A minibinder against ribosomal protein uL24

The target was uL24, a protein of the large ribosomal subunit from the archaeon Sulfurisphaera tokodaii.

Target sequence: MVSHKPSKQRLLLYNLPKHQRHKLLTAKLSKELQQQYGIKRLAIRKGDTVKVMRGDKDVLNFEGKVVEVNRKTGRIAIEGLTRKKADGTPVYRWIHASKVIITKLDLSDAKRKEIIERKRKAREEYLKKKEQTTEAK

Starting binder, 67 residues: NELIEIIRIIEKIIDILDKILDRLDRMLNEEDISEEEREIIEEIEDIVGEIYEIGLYIREELERALQ

A model of the two together, with the target as the first chain:
Amino acid sequence: MVSHKPSKQRLLLYNLPKHQRHKLLTAKLSKELQQQYGIKRLAIRKGDTVKVMRGDKDVLNFEGKVVEVNRKTGRIAIEGLTRKKADGTPVYRWIHASKVIITKLDLSDAKRKEIIERKRKAREEYLKKKEQTTEAK
Amino acid sequence: NELIEIIRIIEKIIDILDKILDRLDRMLNEEDISEEEREIIEEIEDIVGEIYEIGLYIREELERALQ
Repeated sequence: MVSHKPSKQRLLLYNLPKHQRHKLLTAKLSKELQQQYGIKRLAIRKGDTVKVMRGDKDVLNFEGKVVEVNRKTGRIAIEGLTRKKADGTPVYRWIHASKVIITKLDLSDAKRKEIIERKRKAREEYLKKKEQTTEAK
Repeated sequence: NELIEIIRIIEKIIDILDKILDRLDRMLNEEDISEEEREIIEEIEDIVGEIYEIGLYIREELERALQ
């Protein structure tokens, strides 16, 4: 019988403090941003502009600025995407980050630019190594 | 009628694709995912996402035909 165990990194992840497990809440970038930055996904932040790509007809294709991120639930609040409670009070329609793409990045934080560059280089090196291995055959 | 049944089938396909995309997203958010795993899963996500978009288009066209 063949045993399949999680990777050593996955085992270490399960033993880490809970807050480290909730650091990554990523969303796919638009095709334009993917071409511009050379990466496919990035951790979502307040100030990013996103577009709803999956969900009910009344939210599909809604585009707007992220005003809140709830990392515990994985949901975001988008400016202008609200519903009314029974008393007429507007509340945000929280959308899971998996349902949106990022169409504009908030780059006011210099550390974010460093993260993007690091991810771009890592992806580029993997693709070069994959290409070289295929050509050697 | 047959058109309504086809629309219901398309909606089920869209729902299945949505669930697949949810699971792929969860895998991509794991901190210990390797670059090889990430690239493979992202490629699958791209393909399934395109199928999902086609499903939405088909549903819209069928609903238009029902009107």

The site was a strongly basic surface, including the target's K28, K40 and R41 on strands, R54 and K57 in a loop, and K99, R123 and Y126 on helices. All structures and binding outcomes described here were computed by a predictive model, and none was measured.

The binder began with two helices laid against this surface. On the first, D18 and D22 formed salt bridges with target R54 and K99, and D25 paired with target R41. On the second, E39, E45, D46 and E63 met other basic side chains. Each step was made on the working design, the best sequence up to that point, and compared with it.

The first step, N29K/E35F/G49D, was predicted to be neutral and was not kept. Binder N29 had hydrogen-bonded to target T26, whereas the lysine lay against target K23 and L24 and bonded to the L24 backbone, close to the like charge of R41. Binder F35 extended a contact with target Y126 to A122 and R123, and D49 gained a salt bridge with target K28, but binder E36 lost its contact with Y126. Gains and losses may have cancelled.

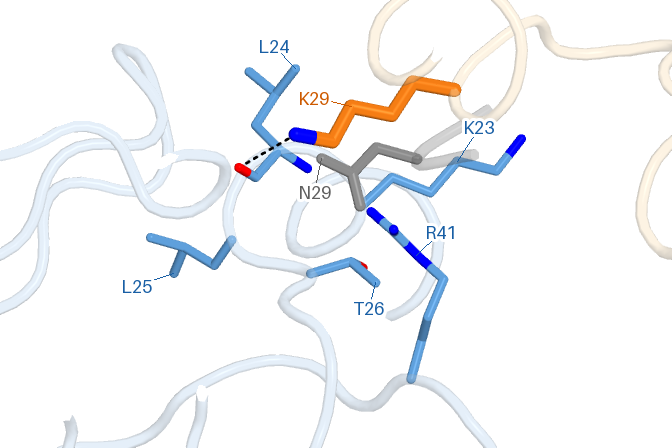
N29K beside target K23, L24, T26 and R41, with the old side chain in gray, the new one in orange and target residues in blue. Dashes in these pictures mark polar contacts in a single prediction; the text goes by what most predictions agree on, which may be fewer bonds.

E37L/R38K gave a poorer predicted binder. Neither original residue had a steady contact with the target, nor did L37, but K38 sat near target K119. Repulsion between the lysines could have contributed, as could the loss of binder E35's contact with target Y126. A new salt bridge from binder E30 to target K23 did not rescue the pair.

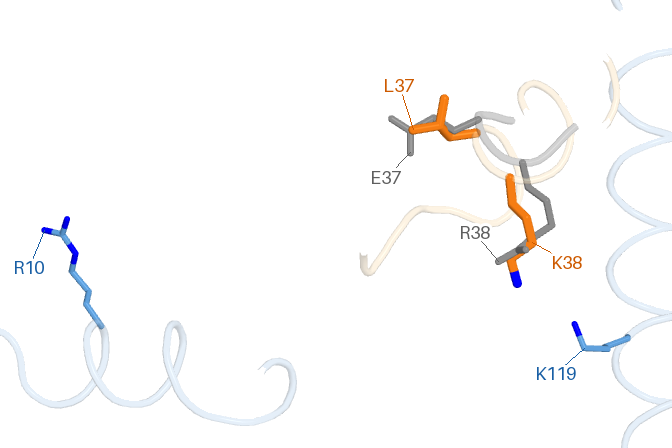
E37L and R38K, shown with target R10 and K119.

With D25W/E45D, the design was predicted to bind far more weakly. Both original acids had formed salt bridges with target R41, and D25 had also rested against target S98. The variant could not be placed reliably, so its contacts were unknown. Replacing one carboxylate with a bulky indole while shortening the other plausibly disrupted the fit around R41.

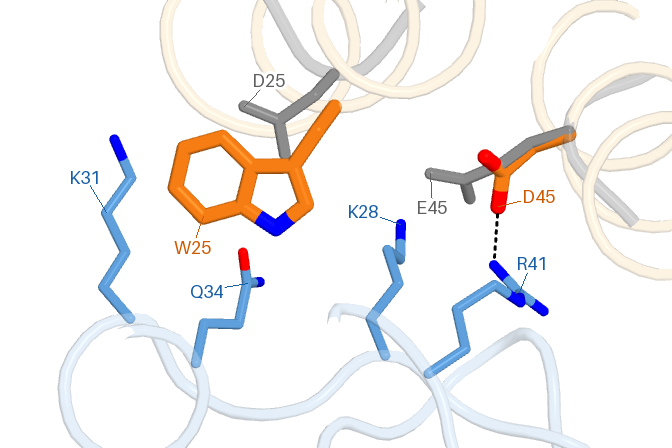
D25W and E45D with target K28, K31, Q34 and R41, the old binder laid onto the new pose.

N29E/E30S was predicted to be deleterious. Binder E29 kept a hydrogen bond to target T26 and added a salt bridge with R41, but lost the asparagine's bond to the T26 backbone. Binder position 30 had no steady contact in either form. An amide can donate a hydrogen bond where a carboxylate cannot, so the backbone bond may have been worth more than another charge pair.

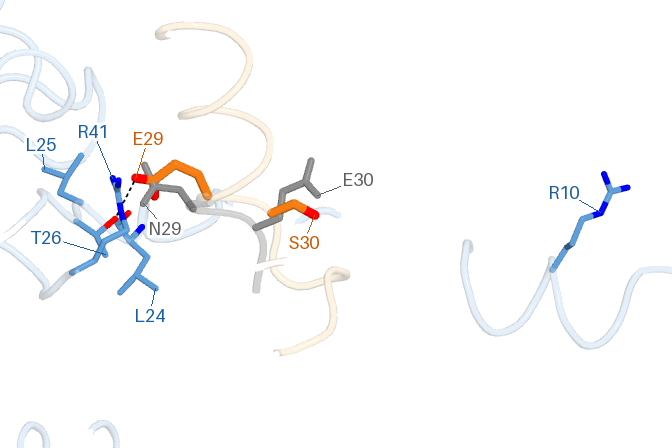
N29E and E30S, shown with target L24, L25, T26 and R41.

The next step, L21D/L28Y/N29V, produced a much poorer predicted binder. Binder L21 and L28 had lain against target R54 and R41 respectively, and N29 had bonded to target T26. No dependable arrangement emerged for the variant. Leucine suits the nonpolar stem of an arginine, and a valine side chain cannot hydrogen-bond, so any of the edits could have done harm. The starting sequence remained the working design.

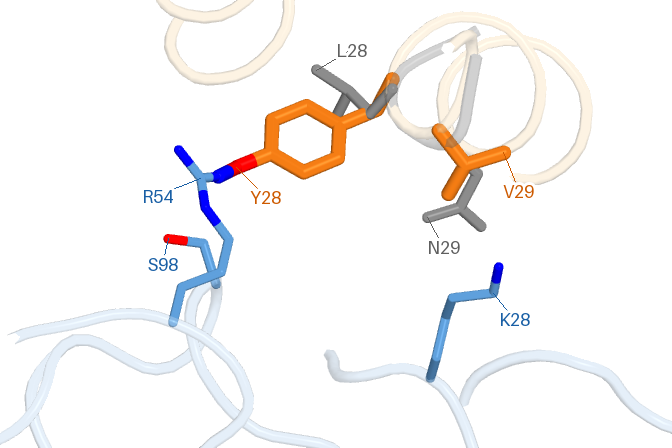
L28Y and N29V with target K28, R54 and S98, the old binder superimposed on the new pose.

E31D/E53Q was predicted to be beneficial and became the working design. In the binder's loop, E31 had only grazed target R21, while D31 settled against target K23. On the second helix, E53 had hardly reached target M53, while Q53 hydrogen-bonded to its backbone. Neighbouring binder Y52 also gained a bond to the backbone of target G55. A neutral amide probably suited this stretch of backbone better than an acid, although the two edits were not tested apart.

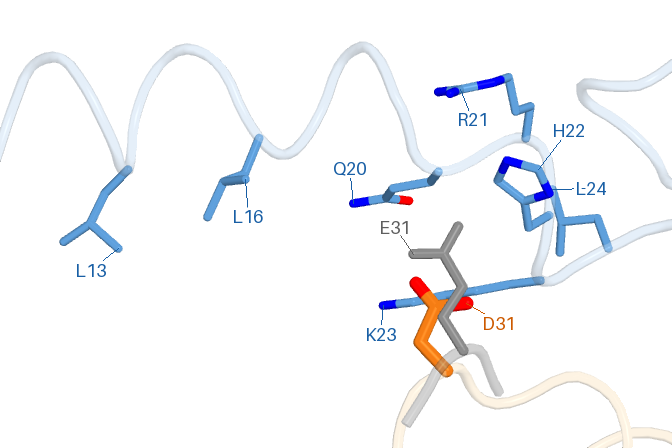
E31D, shown with target R21, H22, K23 and L24.

D22Y/E43Y/E45M was predicted to be strongly deleterious. It removed the salt bridges from binder D22 to target R54 and K99, and from binder E45 to target R41. Binder E43 had been only marginally in touch with target K40. The variant had no trustworthy placement, and stripping three acids from a face that met so many basic residues was the likely cause.

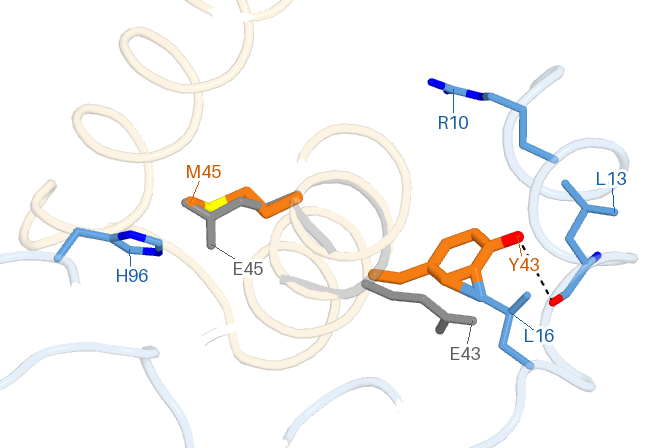
E43Y and E45M with target R10, L13, L16 and H96, the old binder overlaid on the new pose.

After N29K/I40E/E42D, the design was predicted to bind more tightly, and all three edits were carried forward. Binder K29 stayed against target K23 and L24, as the asparagine had in the working design, but exchanged a hydrogen bond to T26 for one to the L24 backbone. Binder D42 made a salt bridge with target R41, which E42 had merely leaned on, and position 40 had no steady contact before or after. Elsewhere, binder E50 paired with target K31 while D25 lost its bridge to target R41. N29K had also been part of the neutral first step, so the gain could not be assigned to it alone.

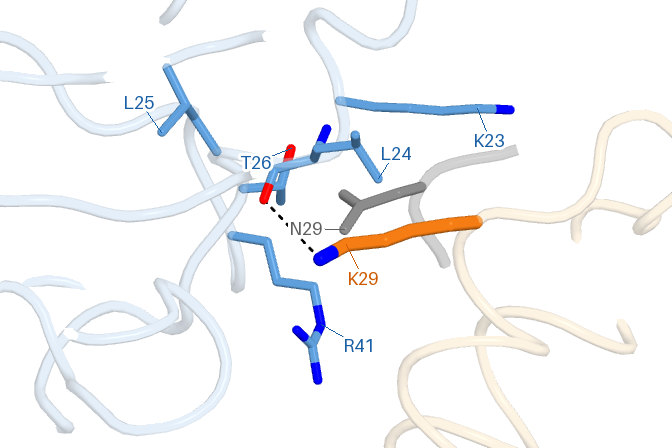
N29K, shown with target K23, L24, L25, T26 and R41.

I6M/K19R/L28I left predicted binding about the same and was set aside. Binder positions 6 and 19 made no lasting contact with the target in either form. I28 rested on target R41, which L28 by then only brushed, and binder D25 recovered its salt bridge to that arginine. The loss of the pairing between binder E50 and target K31 may have offset these gains.

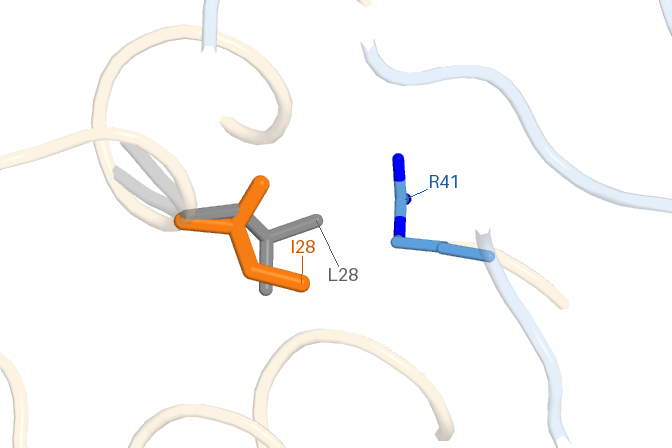
L28I beside target R41.

L28I/D42E/G49S yielded a slightly better predicted binder, which became the working design. Binder I28 again sat against target R41, and the D25 salt bridge again returned, suggesting that isoleucine helped organize this patch. The restored binder E42 kept the bridge to R41 and lay along that residue instead of target K40. S49 made a glancing contact with target K28, where glycine had made no steady one, and binder K29 gained contact with target T26. Since L28I had brought no net benefit with other partners, the small gain may have depended on the combination.

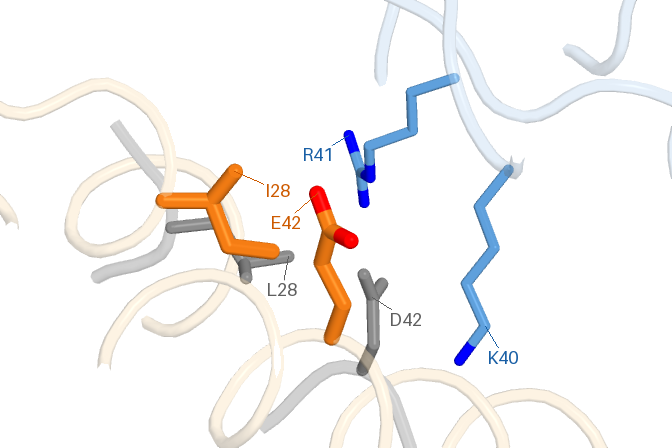
D42E and L28I, shown with target K40 and R41.

E35Y/E42D was predicted to be neutral, leaving the working design unchanged. Binder E35 had no steady contact at this stage, whereas Y35 lay against target R123 and Y126 and bonded to the R123 backbone. Binder D42 bridged target K28 as well as R41, and D46 switched from target K40 to K31. However, binder E43 and E45 lost their salt bridges to target K130 and R41 respectively. The acids seemed to be redistributing partners without net benefit.

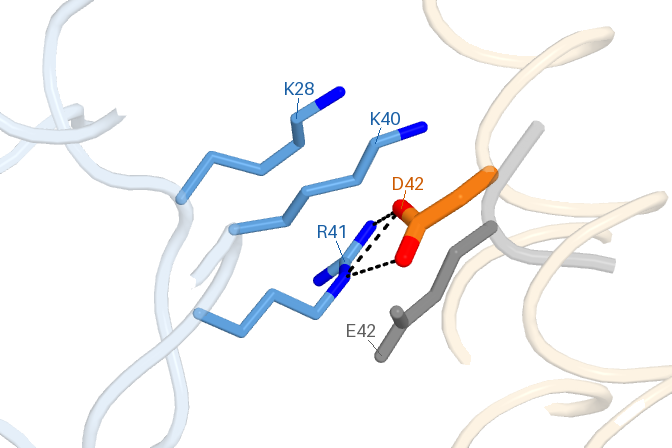
E42D, shown with target K28, K40 and R41.

I28W/E36M/E39D made no appreciable difference to predicted binding and was not adopted. Binder W28 covered target T26 in addition to R41, but binder D25 lost its bridge to R41 and E42 no longer lay along it. M36 kept little of the glutamate's contact with target Y126. Binder D39 traded a salt bridge with target R123 for one with K130 and hydrogen-bonded to Y126. There appeared to be room for a large ring at position 28, with no evident advantage in this combination.

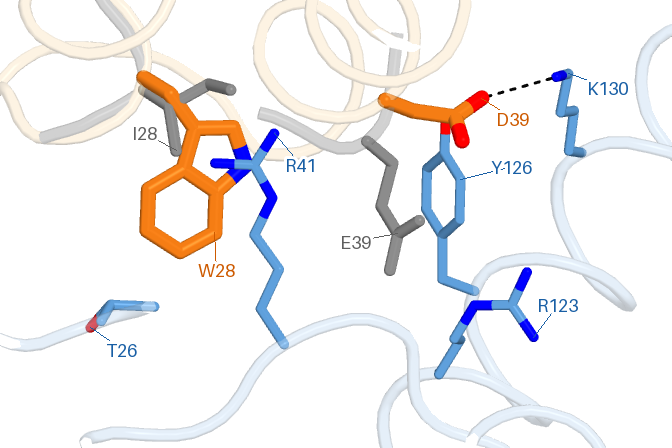
I28W and E39D, shown with target T26, R41, R123, Y126 and K130.

The D18Y/Y52W/Q53L variant was predicted to bind much more weakly. Binder D18 had held target R54 through a backbone hydrogen bond and a salt bridge, and had also paired with K99. Binder Y52 had rested on R54, and Q53 had bonded to the target's M53 backbone. The variant was modelled in a different position, with all three new side chains against the target's C-terminal region between K121 and T133. Losing the polar contacts around R54 probably released the binder from that loop, though no single edit could be blamed.

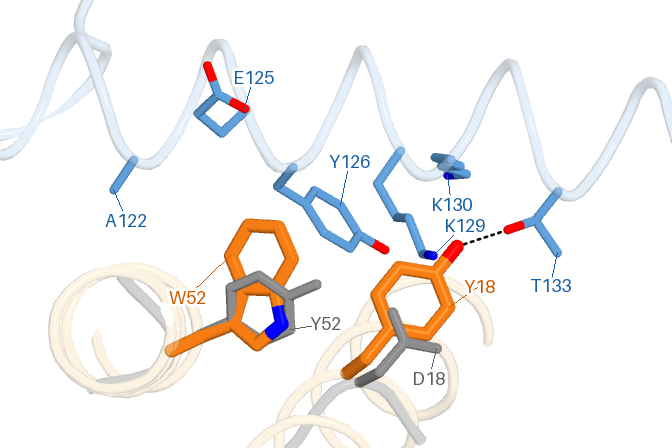
D18Y and Y52W with target E125, Y126, K129 and T133, the old binder laid onto the new pose.

D32Q/E35Q/E36V was predicted to be neutral and was not retained. Binder position 32 remained without a steady contact, and Q35 came against target Y126 as position 36 largely withdrew from it. Binder E42 lost its hold on target R41, and K29 no longer lay against target L24. The contacts did not explain why these losses cost so little, but none of the three acids removed had formed a salt bridge with the target.

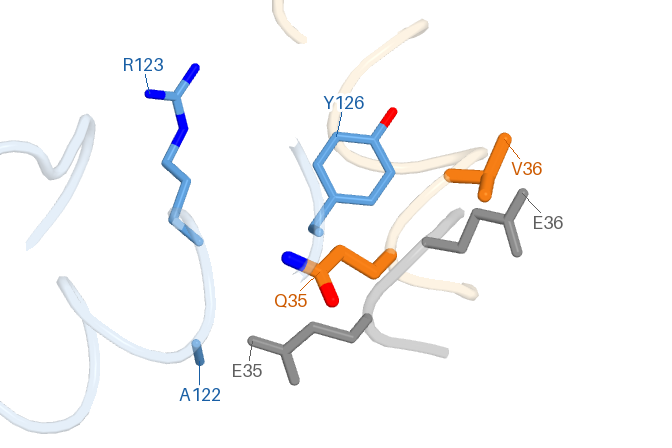
E35Q and E36V, shown with target A122, R123 and Y126.

The best design overall carried L28I/N29K/E31D/I40E/G49S/E53Q, with position 42 back at its original glutamate. It was a far better predicted binder than the start, and its interface was modelled with confidence.

Final sequence: NELIEIIRIIEKIIDILDKILDRLDRMIKEDDISEEEREEIEEIEDIVSEIYQIGLYIREELERALQ

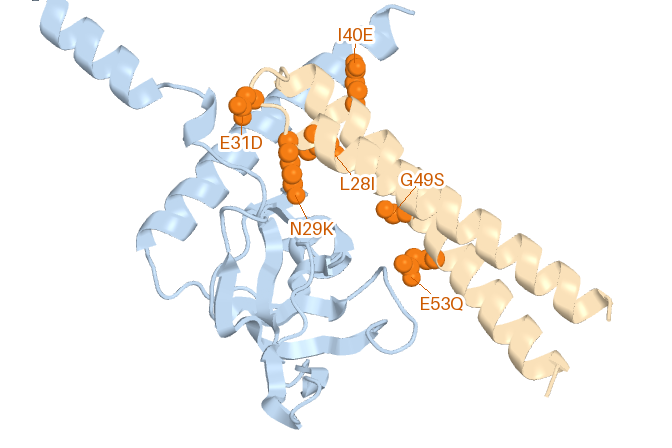
The whole final complex, with the target in pale blue, the binder in pale orange and the side chains that differ from the start as orange spheres.

Taken together, the predictions favored a binder that surrounded target R54 and R41 with both carboxylates and nonpolar side chains. Binder D18 and D22 paired with R54 and K99, while L21 and Y52 lay against R54. Binder D25, E42 and E45 paired with R41, with I28 alongside. Further acids at binder positions 39, 43, 46 and 63 met the surrounding basic residues. The favored designs also offered hydrogen-bond donors to the target's backbone, lysine at 29 for L24 and T26 and glutamine at 53 for M53, although each arrived with other edits.

The predictions were most unfavorable to combinations that put bulky aromatics in place of the acids at binder positions 18, 22 or 25, or that changed L21, L28 and N29 together to aspartate, tyrosine and valine. Pairs of edits that included glutamate at 29 or lysine at 38 were also disfavored. Steps that altered positions 35 and 36, near target Y126, were consistently neutral, even with an aromatic at 35. The predictions thus left freedom at that edge while favoring intact charge pairs and close packing around the two arginines.